# Fitting a minibinder to a helical face of Aquisphaera CheA

The site on the chemotaxis protein CheA from Aquisphaera poses a mixed chemical problem. Its helices present a nonpolar patch of methionine, phenylalanine and backbone exposed by small residues, bordered by polar groups and charges of both signs. A binder must cover the patch while accommodating the polar border. All structures and binding effects described here are inferred by computation, not observed.

Target sequence: MAVSDANSDMFREMFFEEARELLETLDSGLSGDGPPGDSPKRWDPVYRAAHSLKGAAAMVGLAGISQQALAMEKALGQLRTGAAAWGAEISQSLGGQRARLVELIDDEEKRFRAP

Starting binder, 94 residues: MNKEEFVKEFKKLIKVLDYLEYLFKKSKNTSEKLDALDSKQDALFDMGHILLDALESGSKISDEEAEKAVNFIKKKMKELKKQIKEVEKEEKKQ

In silico complex, binder last:
């Protein structure tokens, strides 16, 4: 086994483990009325999860996942600053983006773990 | 990226990490702390990316050098995750 292949596999393994936690944060934060709190800063942990997922995916060369996470990060950034407000339209849009992100991650993980 | 370029960029990012650790320790509130930690995370992602890019491009990085770089990044990401969790815990108390 080449050292470069083992190193790449190690970072990809780290990505999929971390992605699971980050997706849980996104799922929880996008549920119902959003994260707890009364100010736009309530979105900070959800925003950070999308940012982390974007960066981690880019690190390991998973461009499709990174681009989808970037789209979510931009929308969450608007919520985080108060430039947008949580409502039916933005909730529906982010829900769809999360579903697409889950699908992309599941597909890549299947490829990574395939015998 | 060739080995010389990789070593230069990797060392540059290590200096960035050191500076961001200074900013983290100097920060006066949890918002500033998290900003510094987010920047540290971005720098670590950049380090991982350039390492994998160099290895994929057939650079002359030795197996030993690659392993050390991977272990450095892994250790720093683990430390960073703990830092972020601690600051987030602090934030909830405010």
């Amino acid at each position: 086994m080449a050292v470069s292949d083992a190193n790449s596999d190690m970072f990809r393994e780290m990505f999929f483990e971390e992605a699971r936690e980050l997706l849980e944060t996104l799922d929880s934060g996008l549920s119902g009325d959003g994260p707890p709190g009364d100010s736009p800063k309530r979105w900070d942990p959800v925003y950070r999860a999308a940012h982390s997922l974007k960066g981690a995916a880019a690190m390991v060369g998973l461009a499709g996942i990174s681009q989808q996470a970037l789209a979510m990060e931009k929308a969450l950034g608007q919520l985080r600053t108060g430039a947008a407000a949580w409502g039916a339209e933005i909730s529906q849009s982010l829900g769809g983006q999360r579903a697409r992100l889950v699908e992309l991650i599941d597909d890549e993980e299947k490829r990574f773990r395939a015998p | 990226m060739n080995k010389e370029e990789f070593v230069k960029e990797f060392k540059k990012l290590i200096k960035v990490l050191d500076y961001l650790e200074y900013l983290f320790k100097k920060s006066k509130n949890t918002s500033e702390k998290l900003d510094a930690l987010d920047s540290k995370q971005d720098a670590l992602f950049d380090m991982g990316h350039i390492l994998l890019d160099a290895l994929e491009s057939g650079s002359k990085i030795s197996d030993e050098e690659a392993e050390k770089a991977v272990n450095f990044i892994k250790k720093k990401m683990k430390e960073l995750k703990k830092q972020i969790k601690e600051v987030e815990k602090e934030e909830k108390k405010q």

The binder engages the site with its second and third helices. From helix 2, F45 lies across target S52, G55, A56 and M59, while Q41 and D42 hydrogen-bond to target S52 and H51. Binder L51, L52, V70 and I73 gather around target F11. Along helix 3, K81 pairs with target E18 and E21, and E88 and E91 with target R48. Each round mutates the parent, meaning the best design so far, and is judged against it. Mutations always refer to the binder.

## Round 1: K81G+E88K

When introduced into the starting binder, K81G+E88K is predicted to impair binding severely. Both helix 3 residues give up salt bridges: G81 has no side chain to reach target E18 and E21, and K88 no longer holds target R48. Glycine also tends to destabilize helices, and lysine brings a positive charge toward an arginine. Either mutation could account for the loss, and the parent is retained.

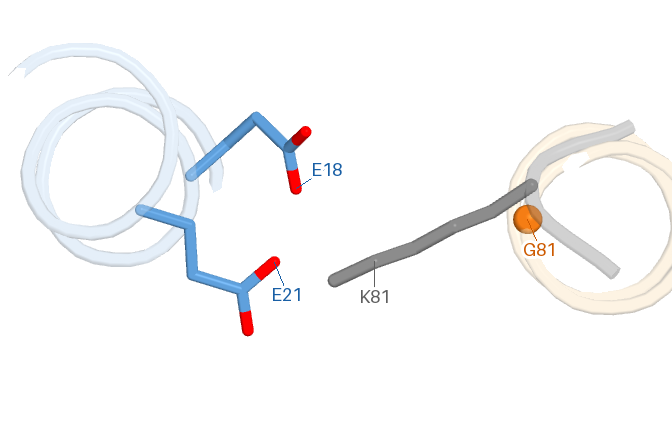
K81G beside target E18 and E21, with the old side chain in gray, the new one in orange and target residues in blue. Here and below, any dashes link polar atoms that lie close in one sampled model; the text goes by what most predictions agree on, which may be fewer bonds.

## Round 2: V70L

If V70L is introduced, the predicted result is weaker binding. The valine, on helix 3, rests against target N7, M10 and F11; leucine keeps M10 and F11 but loses N7. Since both side chains are hydrophobic, the likely difficulty is steric, with the longer one fitting poorly between the helices. The parent stands.

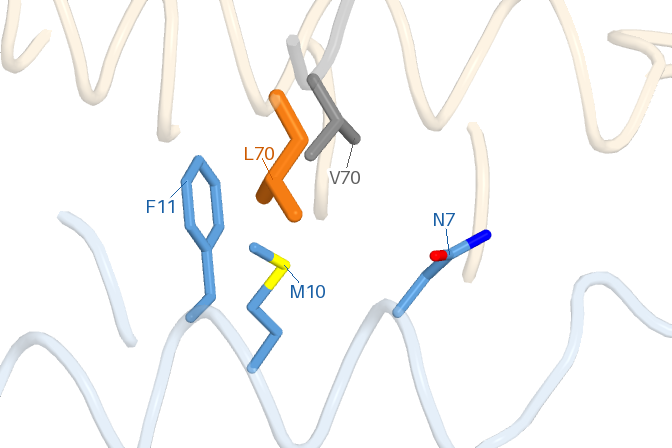
V70L with target N7, M10 and F11.

## Round 3: V70A

Versus the parent, the V70A variant is probably a much stronger binder. Alanine still touches target N7 and F11, though not M10. New packing appears elsewhere: binder K74 meets target M10, binder M77 meets target M14, and binder D42 lies against target H51. Together with the leucine result, this suggests that a small side chain lets helix 3 settle more closely onto the target. Alanine also suits a helix better than β-branched valine does. V70A becomes the parent.

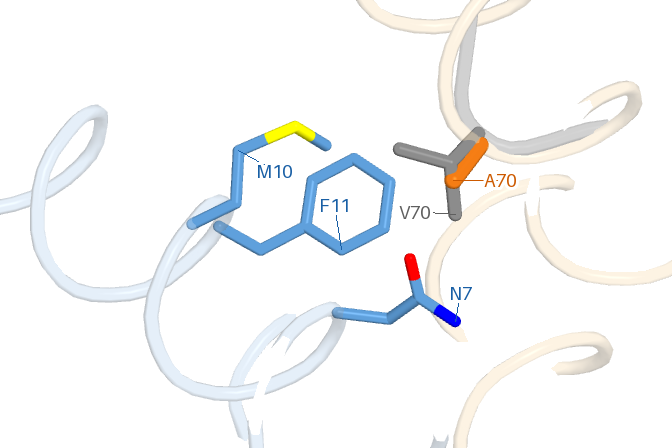
V70A with target N7, M10 and F11.

## Round 4: L55K+M77A

The L55K+M77A form is expected to grip the target far less tightly. On helix 2, L55 rests on target S4, whereas lysine only grazes target N7. On helix 3, M77 spans target M14 and M59, whereas alanine scarcely reaches M14. Binder D42 also loses its packing against target H51. Reduced nonpolar contact is a plausible cause, although the two mutations cannot be separated. Neither is kept.

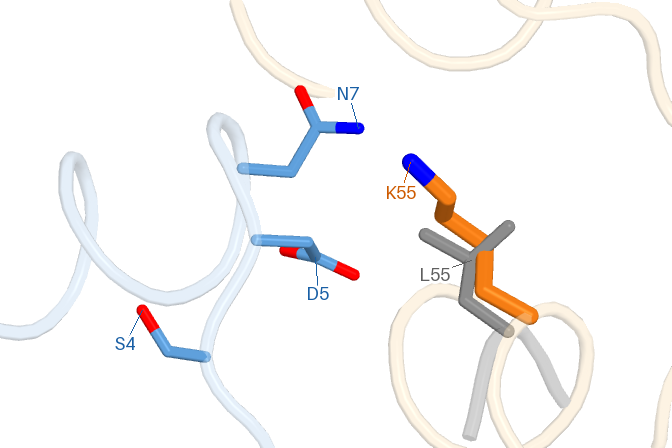
L55K with target S4, D5 and N7.

## Round 5: M77L

With M77L in the binder, predicted affinity holds about level. Leucine retains the contact with target M14 and gives up the one with M59. A sizeable hydrophobic side chain against M14 therefore appears sufficient, with no special need for methionine's sulfur or reach. The parent keeps M77.

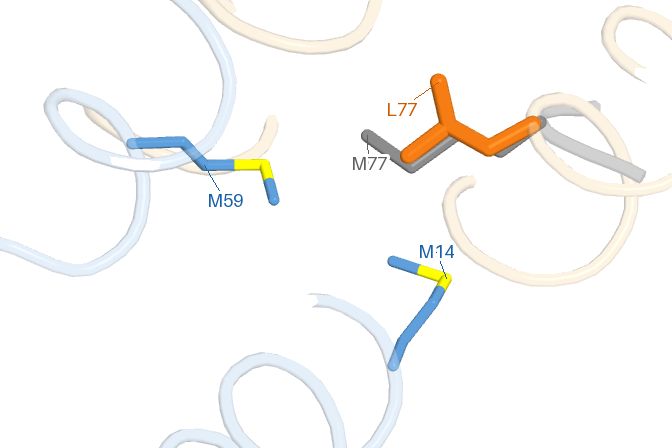
M77L with target M14 and M59.

## Round 6: D42K+N71K

Introduced together, D42K+N71K is predicted to impair binding. On helix 2, D42 hydrogen-bonds to target H51 and lies against it, but lysine makes only marginal contact. Binder D38 takes up a hydrogen bond to H51 while leaving target R48, and binder F45 loses target S52. On helix 3, K71 lacks even the asparagine's faint contact with target M10. A carboxylate is a natural partner for histidine, so D42K is the likelier cause, though it is not tested alone. The parent is unchanged.

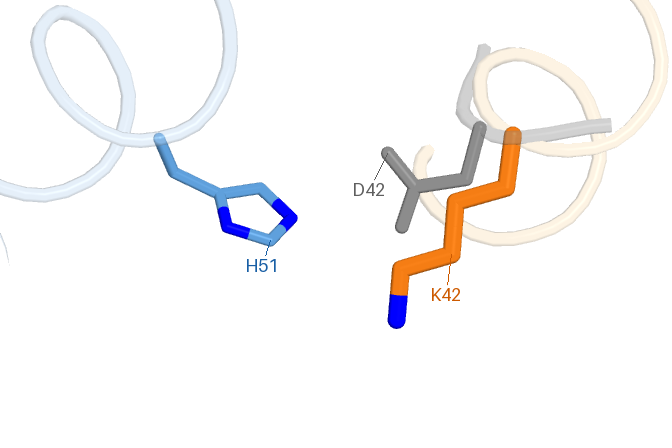
D42K with target H51.

## Round 7: L52F

If L52F is introduced, the computed outcome is a large impairment. The leucine, on helix 2, contacts target N7, S8 and F11. Phenylalanine keeps S8 and F11, loses N7 and reaches R12 and V60. Binder E56 adds a hydrogen bond to target S8 and a salt bridge to target R12, and binder L55 meets target N7, while binder D42 no longer packs against target H51.

These mostly added contacts do not explain the loss. One possibility is that the rigid ring shifts helix 2 away from its best fit. The parent retains leucine.

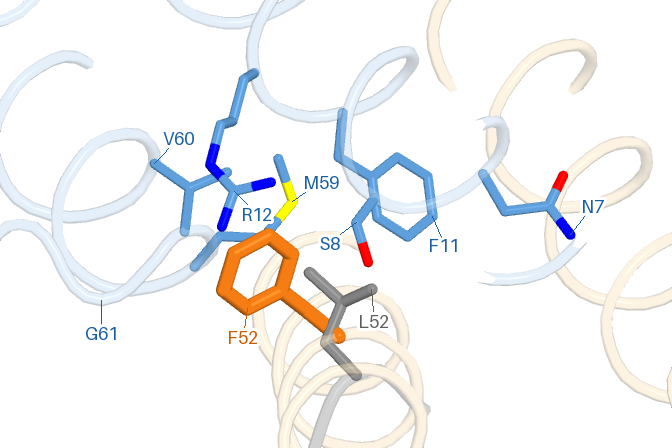
L52F amid target N7, S8, F11, R12, M59, V60 and G61.

## Round 8: D42L+K85V

Compared with the parent, D42L+K85V is probably a far weaker binder. The model cannot place this variant reliably, so its contacts are unknown. In the parent, D42 hydrogen-bonds to target H51 and K85, on helix 3, forms a salt bridge with target E21. Leucine and valine can do neither, which may explain the result without showing which loss matters more. Both are discarded.

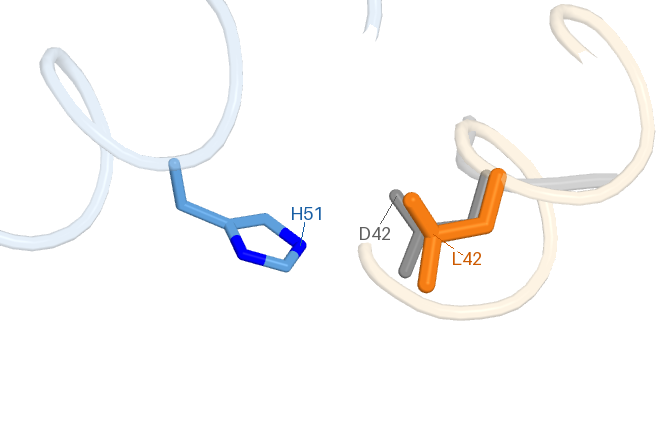
D42L with target H51.

## Round 9: F45M

The F45M form is modelled as gripping the target much less tightly. Methionine still reaches target G55, A56 and M59, but not S52. Glycine and alanine leave a shallow stretch of the target helix that a broad, flat ring can cover, and a slender, flexible chain presumably covers it less well. F45 stays.

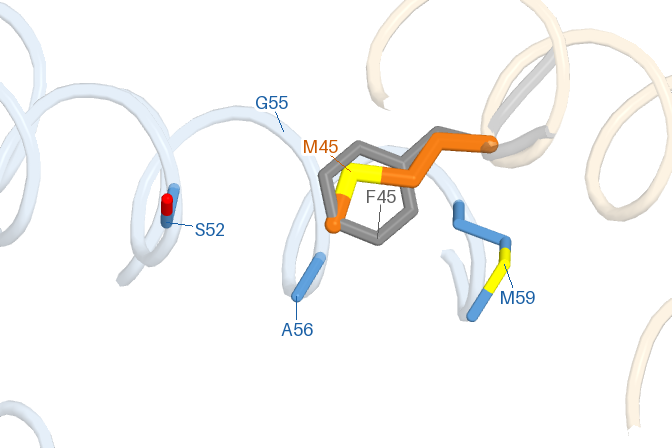
F45M over target S52, G55, A56 and M59.

## Round 10: D35Y

When D35Y is put into the binder, computed affinity is essentially unchanged. Neither aspartate nor tyrosine at this helix 2 position makes lasting contact with the target, which probably explains why so different a side chain is tolerated. The mutation is not carried forward.

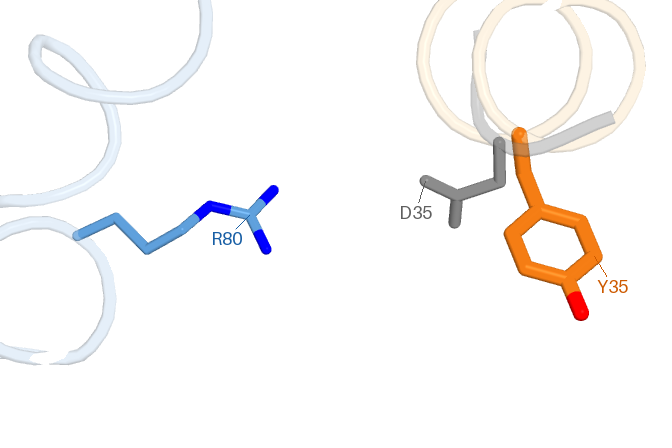
D35Y with target R80.

## Round 11: L51K

When introduced into the parent, L51K is predicted to impair binding greatly. The leucine only brushes target F11, and the variant has no reliable bound structure, so direct contacts say little about the loss. L51 may help pack the binder's own helices or shield the nonpolar cluster around F11, and a charge would suit neither role. The parent is retained.

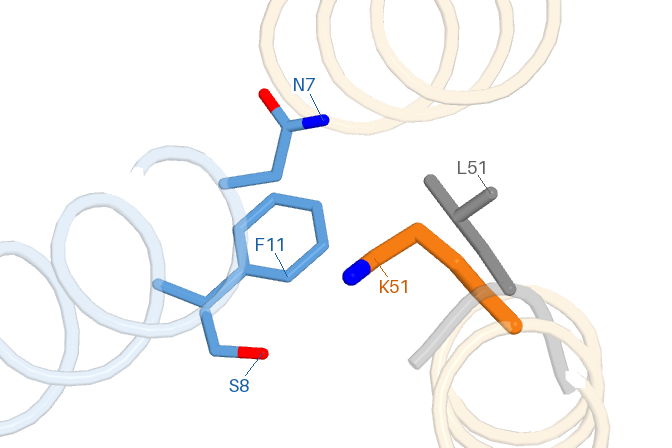
L51K near target N7, S8 and F11.

## Round 12: K78I+V87A

If K78I+V87A is introduced, the prediction is improved binding. Neither helix 3 position holds a steady contact with the target before or after mutation, so the contacts do not explain the gain. An indirect effect on the packing or stability of the binder is conceivable, but it cannot be assigned to either mutation. Both join V70A in the new parent.

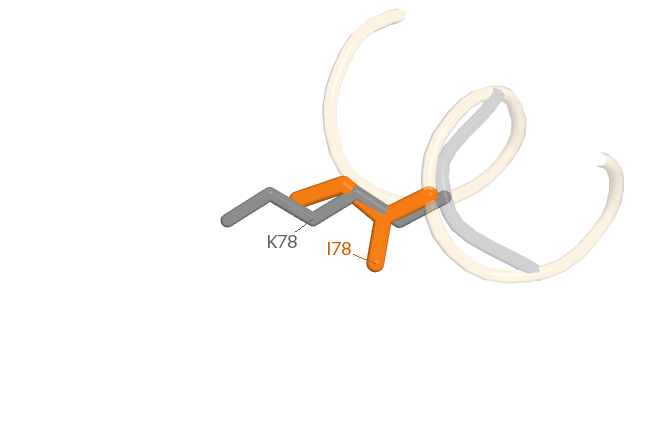
K78I, with no target residue close enough to be drawn.

## Round 13: A66I

Versus this parent, the A66I variant is probably about as good a binder. The alanine on helix 3 grazes target N7, while isoleucine rests on target V3, as binder E67 now also does. These contacts lie at the edge of the site, where additional bulk seems to be accommodated without benefit. A66 remains.

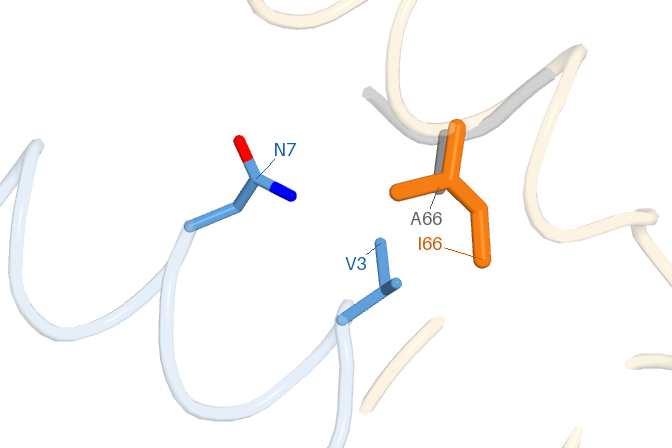
A66I with target V3 and N7.

## Round 14: E67N

The E67N form is expected to grip the target about as tightly as the parent. Asparagine turns a faint contact between helix 3 and target N7 into a hydrogen bond. Such a bond at an exposed rim may do little more than replace bonds to water. The parent keeps E67.

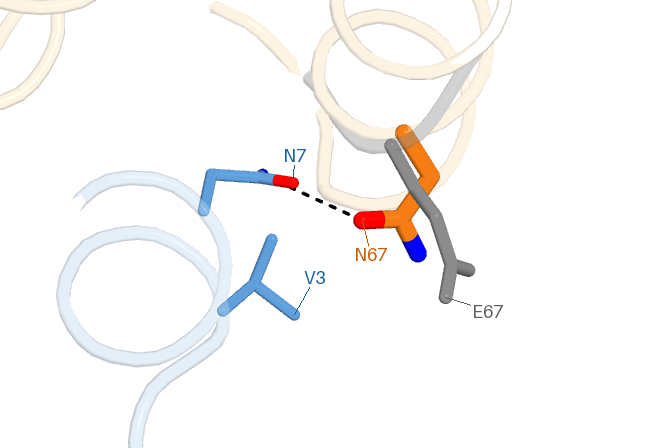
E67N with target V3 and N7.

## Round 15: F45I

With F45I in the binder, predicted affinity falls. Isoleucine contacts target G55 and M59 but loses S52 and A56, and binder D42 loses its packing on target H51. Both aliphatic replacements at this position thus fare worse than phenylalanine, suggesting that the ring's shape matters beyond its hydrophobicity. The contacts do not explain why methionine's penalty is the larger. F45 is retained.

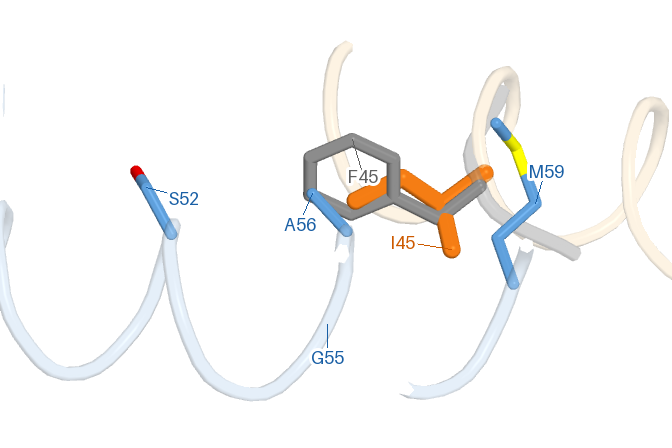
F45I over target S52, G55, A56 and M59.

## Round 16: S31I+K92A

When introduced into the parent, S31I+K92A has no clear effect on predicted binding. S31 on helix 2 and K92 on helix 3 have no lasting target partners. After mutation, I31 just reaches target K41 and A92 remains out of contact. Both positions appear peripheral, and neither mutation is adopted.

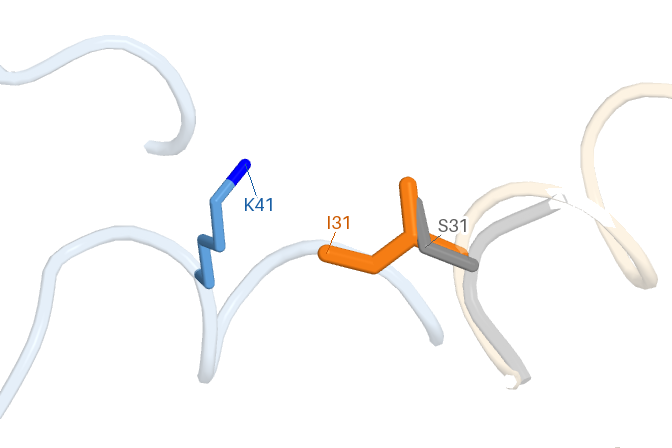
S31I with target K41.

## Round 17: H49M

If H49M is introduced, binding is predicted to stay much the same. The histidine on helix 2 makes only slight contact with target A58 and M59. Methionine packs against both, and binder E88 gains packing on target R48. A nonpolar side chain suits this surface chemically, but the extra contact apparently adds little. The parent stands.

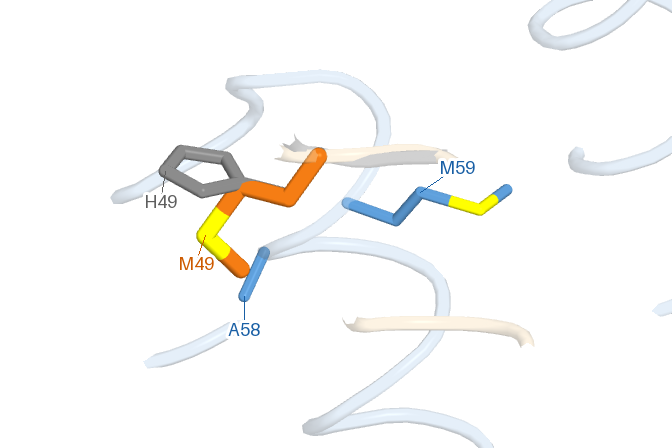
H49M with target A58 and M59.

## Round 18: H49I

Against the parent, the H49I variant is probably a comparable binder. Like methionine, isoleucine lies against target A58 and M59, and binder E88 again packs on target R48. Binder F45 loses target S52 without an evident net penalty, so that contact alone is unlikely to explain the preference for phenylalanine. Position 49 appears permissive, and the parent keeps histidine.

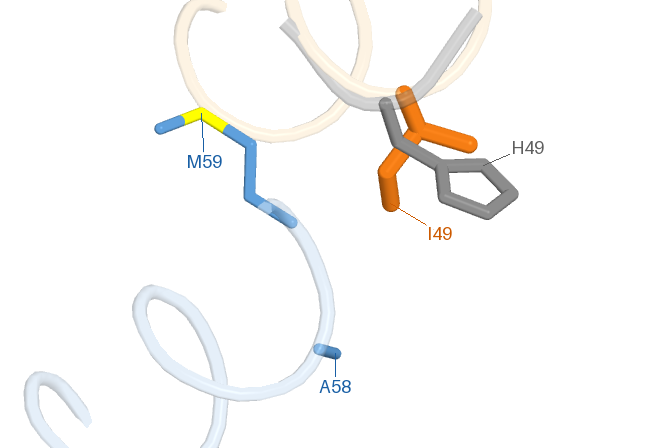
H49I with target A58 and M59.

## The resulting design

The best design overall is V70A+K78I+V87A. It is predicted to bind far better than the starting binder, and its interface is modelled with confidence.

Final sequence: MNKEEFVKEFKKLIKVLDYLEYLFKKSKNTSEKLDALDSKQDALFDMGHILLDALESGSKISDEEAEKAANFIKKKMIELKKQIKEAEKEEKKQ

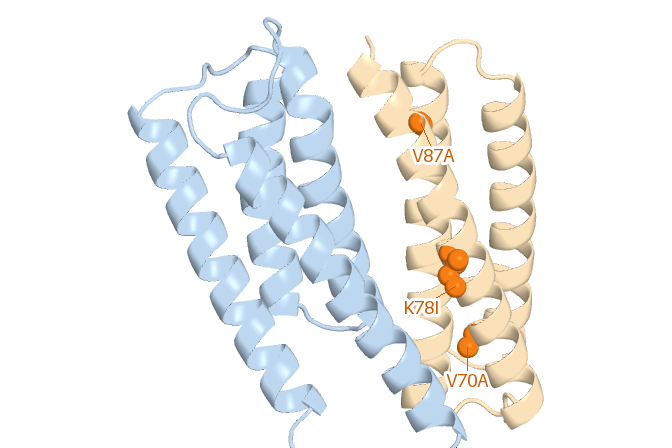
The final complex, with the target in pale blue, the binder in pale orange and the side chains that differ from the start as orange spheres.

## What the predictions favor at this site

The predictions favor a nonpolar center with closely matched side-chain sizes. Binder position 45 does best with phenylalanine over target S52, G55, A56 and M59. Around target F11, the preferred binder residues are a small alanine at 70 and leucines at 51 and 52, alongside the untested I73. Methionine or leucine serves at binder position 77, against target M14.

At the border, the favored design keeps complementary polar groups: binder Q41 with target S52, binder D42 with target H51, binder K81 and K85 with the target's acidic E18 and E21 patch, and binder E88 and E91 with target R48. The evidence for individual residues is weaker here, because D42, K81, K85 and E88 are changed only in paired mutations, and Q41 and E91 not at all. K78I+V87A is likewise supported only as a pair.

The predictions argue against added bulk at binder position 52 or 70, a lysine at 51, an aliphatic replacement for F45, and stripping the border of its polar partners. Added contact at binder positions 31, 49, 66 and 67 is tolerated but brings no computed gain, so the fit of the nonpolar center deserves attention first.